# Reading an Antibody Interface on an Lrp/AsnC Family Regulator

## The target and its site

The target is an Lrp/AsnC family transcriptional regulator from a Euryarchaeota archaeon, possibly one domain of the full protein. Proteins of this family bind DNA and control transcription.

Target sequence: MLHLTQAFVLINVEKGRVKEVLERLKEVEEVLEVDAVTGAYDIIALVRAPDEEALTRDVLLGKIHNIPGITETSTAIILEV

The site combines the end of a helix (K19 to E27), the loop after it (V28 to V31) and the strand that follows (L32 to A36), with M1, L2, L4, F8 and R48 alongside. It is rich in acids, notably E23, E27, E29, E30, E33 and D35, but R24, K26, R48 and K63 put positive charge among them. L32, L2 and L4 offer greasy surface.

The binder is an antibody Fv, with a heavy chain (HC) and a light chain (LC).

Starting design: VH: QVQLVQSGAEVKKPGSSVKVSCKASGGSISRMIISWVRQAPGQGLEWMGWIAGYSGRTNYAQKFQGRVIITADESSNTAYMELNSLKSEDTAVYYCAKRGWYYNDSSDSYTLIGESIWGQGTMVTVSS VL: DIVLTQTPLSLPVSLGDQASISCRSSQSLLGYRGDSYLHWYLQKPGQSPKLLIYKASNRYSGVPDRFSGSGSGTDFTLKISRVEAEDLGVYFCSQAYNPSLITFGAGTKLELK

Computed backbone of the complex, before any changes:
Amino acid sequence: MLHLTQAFVLINVEKGRVKEVLERLKEVEEVLEVDAVTGAYDIIALVRAPDEEALTRDVLLGKIHNIPGITETSTAIILEV
Amino acid sequence: QVQLVQSGAEVKKPGSSVKVSCKASGGSISRMIISWVRQAPGQGLEWMGWIAGYSGRTNYAQKFQGRVIITADESSNTAYMELNSLKSEDTAVYYCAKRGWYYNDSSDSYTLIGESIWGQGTMVTVSS
Amino acid sequence: DIVLTQTPLSLPVSLGDQASISCRSSQSLLGYRGDSYLHWYLQKPGQSPKLLIYKASNRYSGVPDRFSGSGSGTDFTLKISRVEAEDLGVYFCSQAYNPSLITFGAGTKLELK
């Protein structure tokens, strides 16, 4: 059985850049869902990666953090309960 | 509207290599994720790997690791799949396909929906 | 790898018949929000595959309502309420639960008796 690490990546963006960042998140191969939201963050992305190391180094640092317009991210690993 | 147009059929000898092209129109390849999928005569679909056009990052199915090289060239808006050390069992139609997304404009959301756009296929025949 | 097993491999029909095709996954494809990451494709003779159903039950744009998908987790079904000539071809299920490693079922050939 293949067990993948799932996470919500909570994203804030520069004013007026939500749609631009939504479009760029589709280019990240580990991203499955992307939603514009209200509240403390502007965007929630659902991601799935082989493990936590791949999620952190490859997806977050290597890809998402490089998208212009992102001001902050917060990652919530989805627990299997 | 995005279209993918592939290079023409090829006949190759065992031990040689083939490089199939997949030219995108209606969108930039640097913003696409392109998979390569093959189908041997009378057989099913076999996923070979993908490339993320923005980063150039690839992932290959284990069966093809070490033999397949997938690349993308932004200036020509074209993805390529090169398969080395060809054998007769590599005779197949080779497809490129673009990862699809459904956009819900009432919620400003995207969800992954599989391979929504496919090239026309490229027949590669490997025979002596 | 996530293995998808389709049954039957061949389904002979007459035009107007109801058809049912099964796909079983080696592990659950169920996502956090209850969606299953299973897709169906139709490959007509001499053509490329085309997306038919996404996330188990959602018809892709332009797909007639005689096609319906159902199932969740590991067991999935594609039904055609009344088969038309344009529906003949090979049906494949595919999973995108692992977005970095796509797999396909072996296919089900829908053909005339």
């Amino acid at each position: 059985m293949l067990h993948l690490t799932q996470a919500f990546v909570l994203i804030n963006v520069e004013k007026g850049r939500v749609k631009e960042v939504l479009e760029r998140l589709k280019e990240v191969e580990e991203v499955l869902e992307v939603d514009a939201v209200t509240g403390a963050y502007d965007i929630i992305a659902l991601v799935r990666a082989p493990d936590e190391e791949a999620l952190t180094r490859d997806v977050l640092l290597g890809k998402i953090h490089n998208i212009p317009g992102i001001t902050e991210t917060s990652t919530a690993i989805i627990l299997e309960v | 509207q995005v279209q993918l147009v592939q290079s023409g059929a090829e006949v190759k000898k065992p031990g040689s290599s083939v490089k199939v092209s997949c030219k995108a129109s209606g969108g930039s390849i640097s913003r696409m994720i392109i998979s390569w999928v093959r189908q041997a005569p009378g057989q099913g679909l076999e996923w070979m790997g993908w490339i993320a056009g923005y980063s150039g990052r690839t992932n290959y199915a284990q069966k093809f690791q070490g033999r397949v090289i997938i690349t993308a060239d932004e200036s020509s808006n074209t993805a390529y799949m090169e398969l080395n050390s060809l054998k007769s069992e590599d005779t197949a139609v080779y497809y490129c396909a673009k990862r699809g997304w459904y956009y819900n404009d009432s919620s400003d959301s995207y969800t992954l929906i599989g391979e929504s756009i496919w090239g026309q296929g490229t027949m590669v025949t490997v025979s002596s | 790898d996530i293995v998808l097993t389709q049954t039957p491999l061949s389904l002979p029909v007459s035009l107007g018949d109801q058809a049912s095709i099964s796909c079983r996954s080696s592990q659950s494809l169920l996502g956090y929000r209850g969606d299953s990451y299973l897709h169906w494709y139709l490959q007509k003779p001499g053509q490329s595959p085309k997306l038919l159903i996404y996330k188990a039950s959602n018809r892709y744009s332009g797909v007639p309502d005689r096609f319906s998908g159902s199932g969740s987790g590991t067991d999935f079904t594609l039904k055609i309420s009344r088969v038309e000539a344009e529906d003949l071809g090979v049906y494949f299920c595919s999973q995108a639960y692992n977005p970095s490693l796509i797999t396909f079922g072996a296919g089900t050939k829908l053909e005339l008796k």

Residues are numbered sequentially along each chain. At the start, HC covers the helix, loop and strand, while LC reaches E33, R48 and the first residues of the target. Structures here are computed models, and whether each change strengthens or weakens binding was likewise predicted by computation, never checked by experiment.

## The light-chain rim and the tip of H3

Q: The first round makes two LC substitutions together: G to D at position 31 in L1, and P to M at position 99 in L3. G31 only grazes the target's R48, while P99 rests against E30 and L32. What does the pair do?

A: The pair is predicted to be harmful, so the starting design remains the best design so far. M99 still lies against E30 and L32, and D31 sits loosely near Q6, L46 and R48. Elsewhere even a new salt bridge appears, from LC R33 to E33. The contacts don't explain the loss, and the two substitutions cannot be told apart.

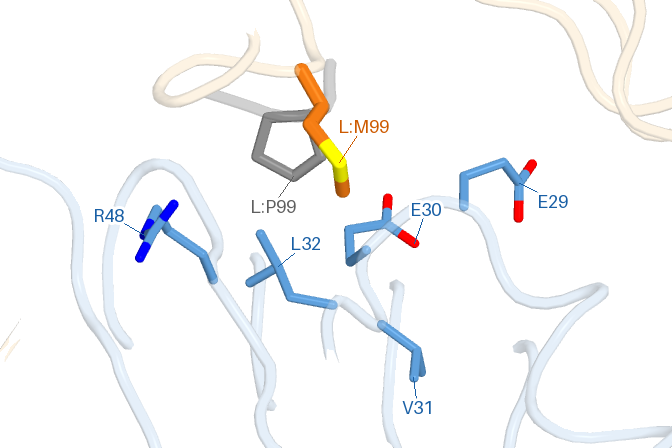
Close-up of LC P to M at position 99, with the old side chain in gray, the new one in orange and target residues E29, E30, V31, L32 and R48 in blue. These views use one predicted model apiece and draw its polar contacts as dashes; only those that persist from model to model count as bonds in the text.

Q: HC W101, in H3, spreads its large aromatic side chain over the target's K26, V31 and L32. What follows from W to I at position 101?

A: This variant ranks worse in the predictions and is set aside. I101 keeps only K26. HC D105 and D108 gain salt bridges with K19, but HC Y110 loses its contacts with E23. A likely reason is that isoleucine is too small to cover the surface the tryptophan covered.

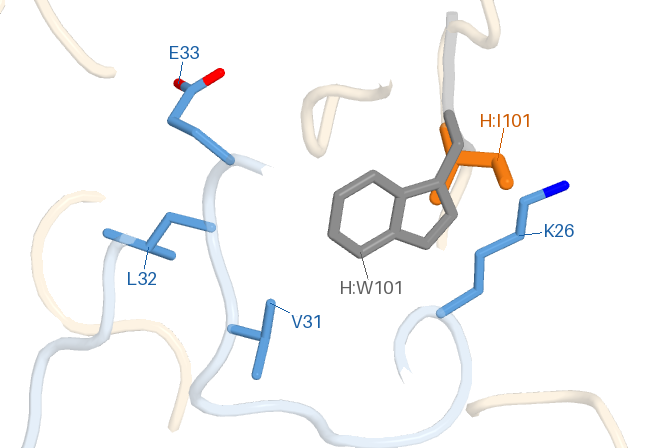
Close-up of HC W to I at position 101, with target residues K26, V31, L32 and E33.

## H2 above the end of the helix

Q: Two substitutions in H2 come together next: W to H at position 50 and Y to K at position 54, both in HC. W50 sits against the target's E29, and Y54 against E27. Is the pair an improvement?

A: It is expected to be a much stronger binder, and both substitutions are carried forward. H50 still rests on E29, while K54 makes only light contact with R24 and E27. Exchanging two bulky aromatics for more polar side chains may suit this charged surface, but the round cannot say which of the two matters.

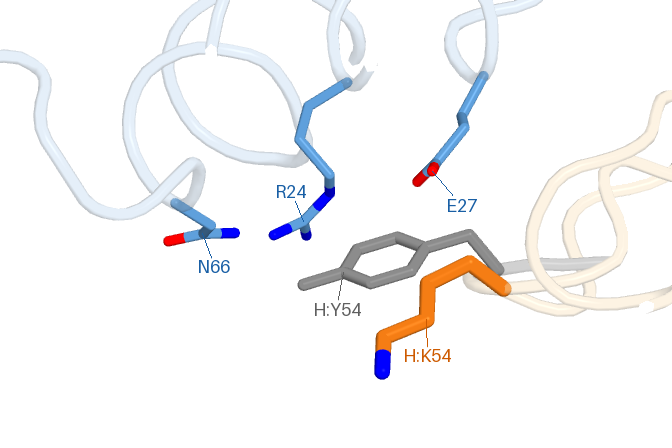
Close-up of HC Y to K at position 54, with target residues R24, E27 and N66.

Q: Now HC K54, lightly placed between R24 and E27, changes from K to S, and LC P99, resting on E30 and L32, changes from P to A in the same round. How does this double variant fare?

A: Its predicted binding is far weaker, and neither substitution is kept. The model shifts to a different pose, in which the backbone of S54 hydrogen-bonds to N66 and the backbone of A99 to E14. Losing the original pose probably accounts for the drop, but this round alone cannot show which substitution causes it.

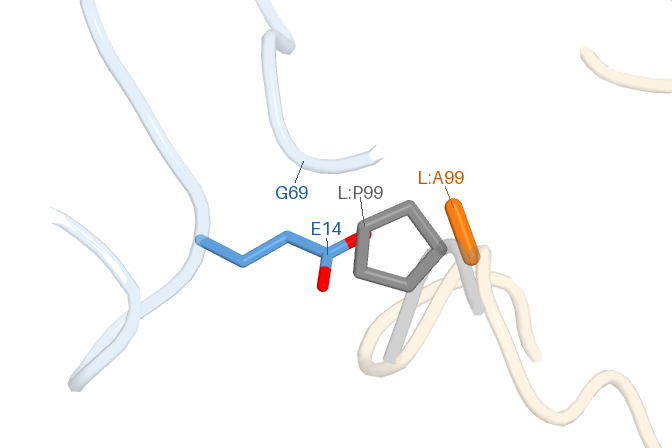
Close-up of LC P to A at position 99, the old binder laid onto the new pose, with target residues E14 and G69.

## H3 and L1 along the strand

Q: HC W101 still covers K26, V31 and L32. Would a polar side chain serve there, through W to Q at position 101?

A: The substitution is predicted to be harmful, and W101 stays. Q101 hydrogen-bonds to the backbone of K26 and lies against that residue, but no longer reaches V31 or L32. HC R99 loses its hydrogen bond to the backbone of E29, and Y110 its contacts with E23. One new hydrogen bond seemingly does not repay the lost aromatic cover.

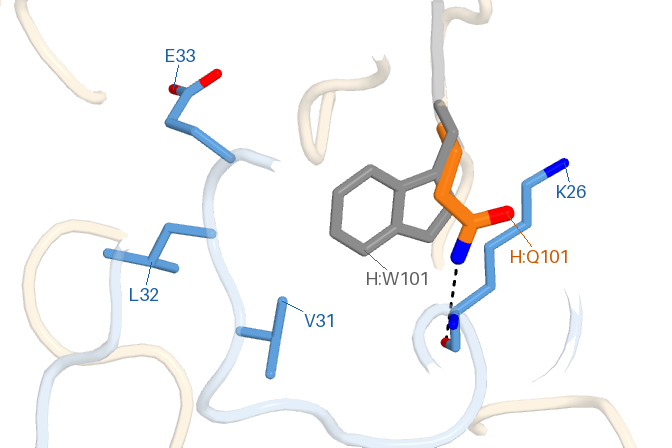
Close-up of HC W to Q at position 101, with target residues K26, V31, L32 and E33.

Q: What of a greasy but smaller residue in the same place, touching the same K26, V31 and L32: W to L at position 101?

A: This too is expected to be a weaker binder, so the best design so far is unchanged. L101 holds on to K26 alone. New hydrogen bonds from HC H50 and N59 to E29 do not rescue it, and Y110 again loses E23. Since I, Q and L all fall short, breadth seems to matter here more than greasiness alone.

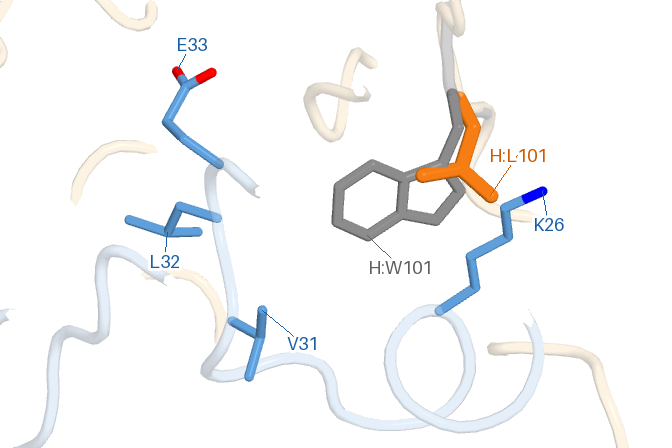
Close-up of HC W to L at position 101, with target residues K26, V31, L32 and E33.

Q: LC D35, in L1, lies close to the target's E33, negative beside negative. Does reversing the charge, D to K at position 35, help?

A: It ranks worse, and D35 is retained. K35 settles into no lasting contact with the target, so the attraction to E33 that its charge might suggest never appears in the model. The contacts do not show why the original aspartate is preferred.

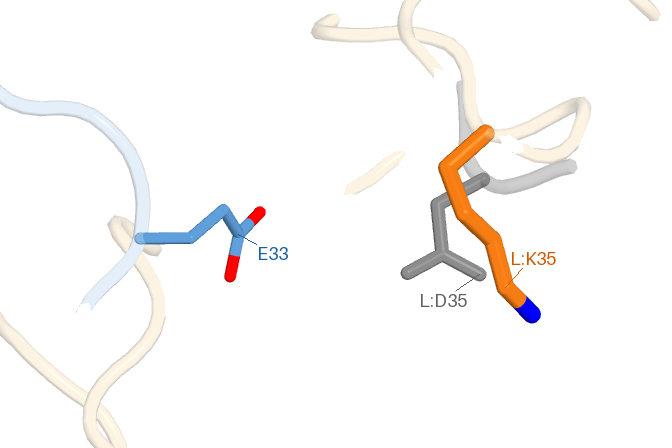
Close-up of LC D to K at position 35, with target residue E33.

Q: Nearby, LC Y37 lies against L32 and hydrogen-bonds to E33. The change from Y to F at position 37 removes only a hydroxyl. How much does that matter?

A: A great deal, in the predictions: the variant is expected to be a much weaker binder and is rejected. F37 still covers L32 and also touches R48, but the hydrogen bond to E33 is gone. Leaving that acid without its polar partner is the likeliest cost, though HC I33 also loses its contact with E27.

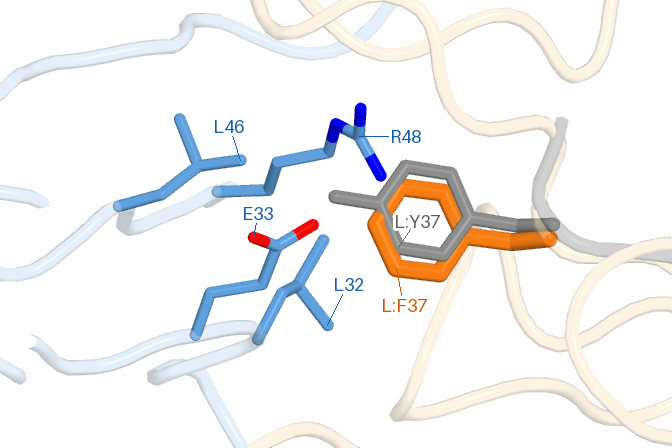
Close-up of LC Y to F at position 37, with target residues L32, E33, L46 and R48.

## From the H3 tyrosine to H2 and H1

Q: HC Y110 lies among L22, E23, K26 and V34 of the target. It hydrogen-bonds to E23, and its backbone pairs with that of V34. Can a larger aromatic, Y to W at position 110, replace it?

A: The substitution is predicted to be strongly harmful, and Y110 remains. The model gives no trustworthy placement for W110, so its contacts can't be read. Tryptophan is bulkier and lacks the tyrosine hydroxyl, and either difference could be at fault.

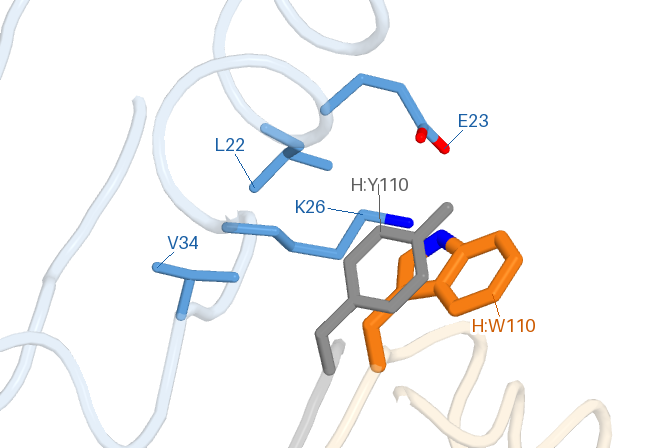
Close-up of HC Y to W at position 110, the variant laid onto the earlier design's pose, with target residues L22, E23, K26 and V34.

Q: One round joins HC R to Y at position 57, in H2, with LC Q to R at position 27, in L1. R57 lies against K63 although both are positive; Q27 hydrogen-bonds to the backbone of L2. What is the joint effect?

A: The double variant ranks far worse, and both old residues return. Its modelled pose is too uncertain to supply contacts for either Y57 or R27. The harm therefore belongs to the pair, and neither substitution can be blamed by itself.

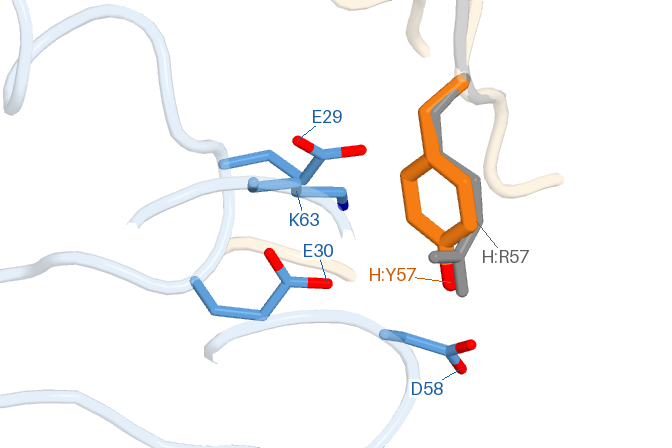
Close-up of HC R to Y at position 57, the variant laid onto the earlier design's pose, with target residues E29, E30, D58 and K63.

Q: HC I33, in H1, touches two acids, E27 and E29. Would a positive side chain do better there, with I to R at position 33?

A: No: the predictions make it much weaker, and I33 is kept. R33 touches E29 but forms no salt bridge, and the contact with E27 disappears. HC N59 and LC S100 gain hydrogen bonds to E29, yet these do not compensate. A longer, charged side chain probably fits poorly in a place held by a compact greasy one.

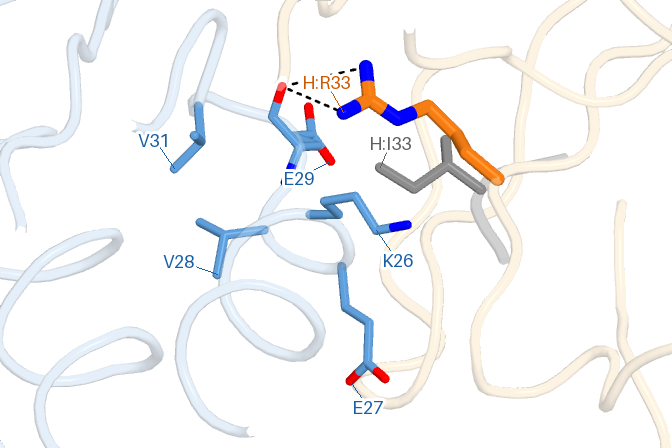
Close-up of HC I to R at position 33, with target residues K26, E27, V28, E29 and V31.

## H2 and L3 at the edges

Q: HC R57 is still beside K63, like charge against like. What happens with R to S at position 57, this time alone?

A: The substitution is predicted to be helpful, and S57 joins the best design so far. It hydrogen-bonds to both E29 and K63. Removing a positive charge from beside a lysine, and putting a small polar group there, is a plausible reason.

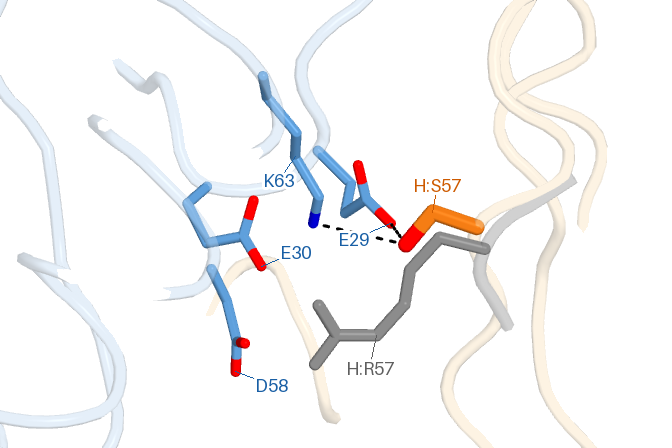
Close-up of HC R to S at position 57, with target residues E29, E30, D58 and K63.

Q: LC Y97, in L3, lies against L4 and R48, and its backbone hydrogen-bonds to R48. What does Y to K at position 97 change?

A: It is expected to be a much weaker binder, so Y97 stays. The backbone hydrogen bond to R48 survives, but the side chain's contacts with L4 and R48 do not, and LC Q27 loses its bond to the backbone of L2. Trading an aromatic ring for a positive charge near an arginine is the probable fault.

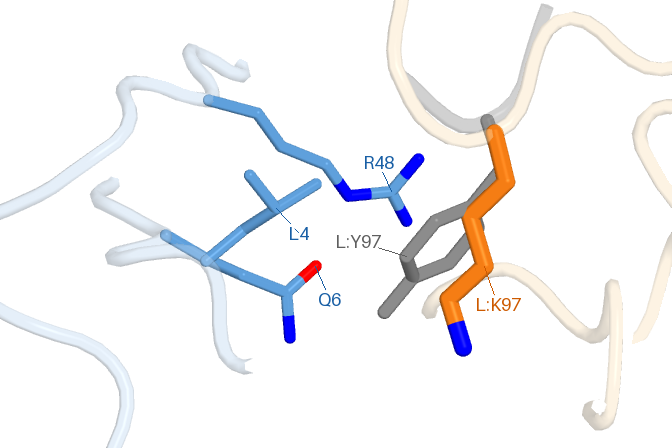
Close-up of LC Y to K at position 97, with target residues L4, Q6 and R48.

Q: HC H50 rests on the acid E29. Would H to K at position 50 gain from the opposite charge?

A: The variant ranks worse, and H50 is kept. K50 does form a salt bridge with E29 while staying in contact with it, so the local picture looks better than the prediction. The contacts leave this result unexplained.

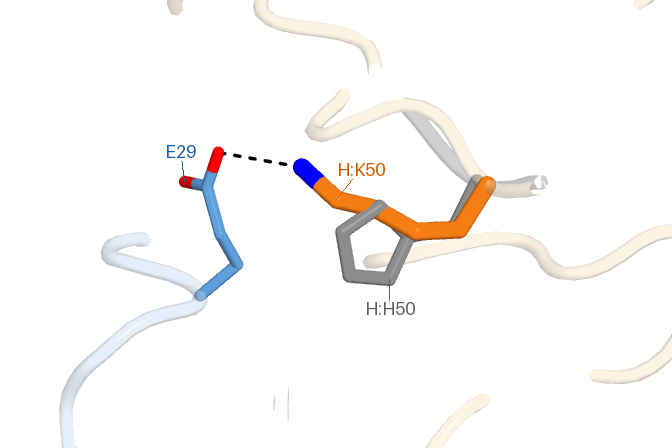
Close-up of HC H to K at position 50, with target residue E29.

Q: HC K54 now sits close to R24, another positive residue. What does K to S at position 54 do on its own?

A: It is predicted to be helpful, and S54 is carried forward. The serine lies against E27, and the like charge facing R24 is gone, which probably explains the gain. The earlier double variant with the same serine did far worse, so suspicion shifts to its P to A change at LC position 99, though the two rounds also differ at HC position 57.

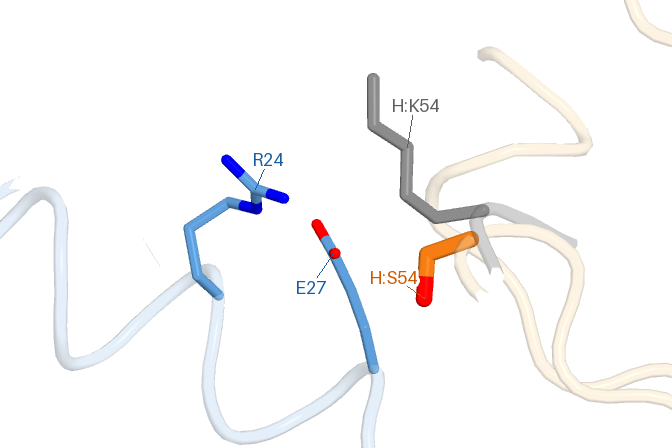
Close-up of HC K to S at position 54, with target residues R24 and E27.

The overall best is this last design. It differs from the start by H50, S54 and S57, all in H2 of HC, and is predicted to bind far more strongly than the starting design.

Final design: VH: QVQLVQSGAEVKKPGSSVKVSCKASGGSISRMIISWVRQAPGQGLEWMGHIAGSSGSTNYAQKFQGRVIITADESSNTAYMELNSLKSEDTAVYYCAKRGWYYNDSSDSYTLIGESIWGQGTMVTVSS VL: DIVLTQTPLSLPVSLGDQASISCRSSQSLLGYRGDSYLHWYLQKPGQSPKLLIYKASNRYSGVPDRFSGSGSGTDFTLKISRVEAEDLGVYFCSQAYNPSLITFGAGTKLELK

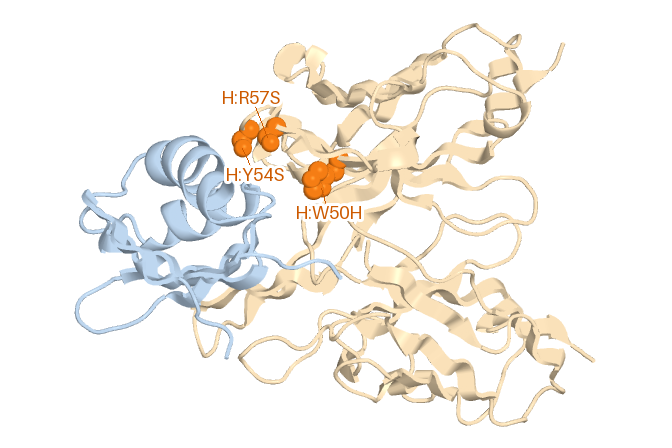
The whole final complex, with the target in pale blue, the binder in pale orange, and the side chains that differ from the start as orange spheres.

## What this target wants from a binder

The predictions favor a broad aromatic at HC position 101, where tryptophan covers K26, V31 and L32 and no smaller residue tried matches it. They favor tyrosine at HC 110 and LC 37, where ring and hydroxyl together serve E23 and E33, and at LC 97, against L4 and R48. HC 33 is best left compact and greasy.

H2 calls for modest, polar side chains. Serine does well at HC 54 and 57, near R24 and K63, where positive charge is best avoided. Histidine is preferred to lysine at HC 50, but its advantage over tryptophan was seen only alongside a second change.

Acids on the target do not make every added positive charge welcome: lysine at HC 50 or LC 35 and arginine at HC 33 are all predicted to hurt. Proline at LC 99 looks worth keeping, though both of its replacements came with another substitution. The evidence on LC 27 and 31 is equally entangled.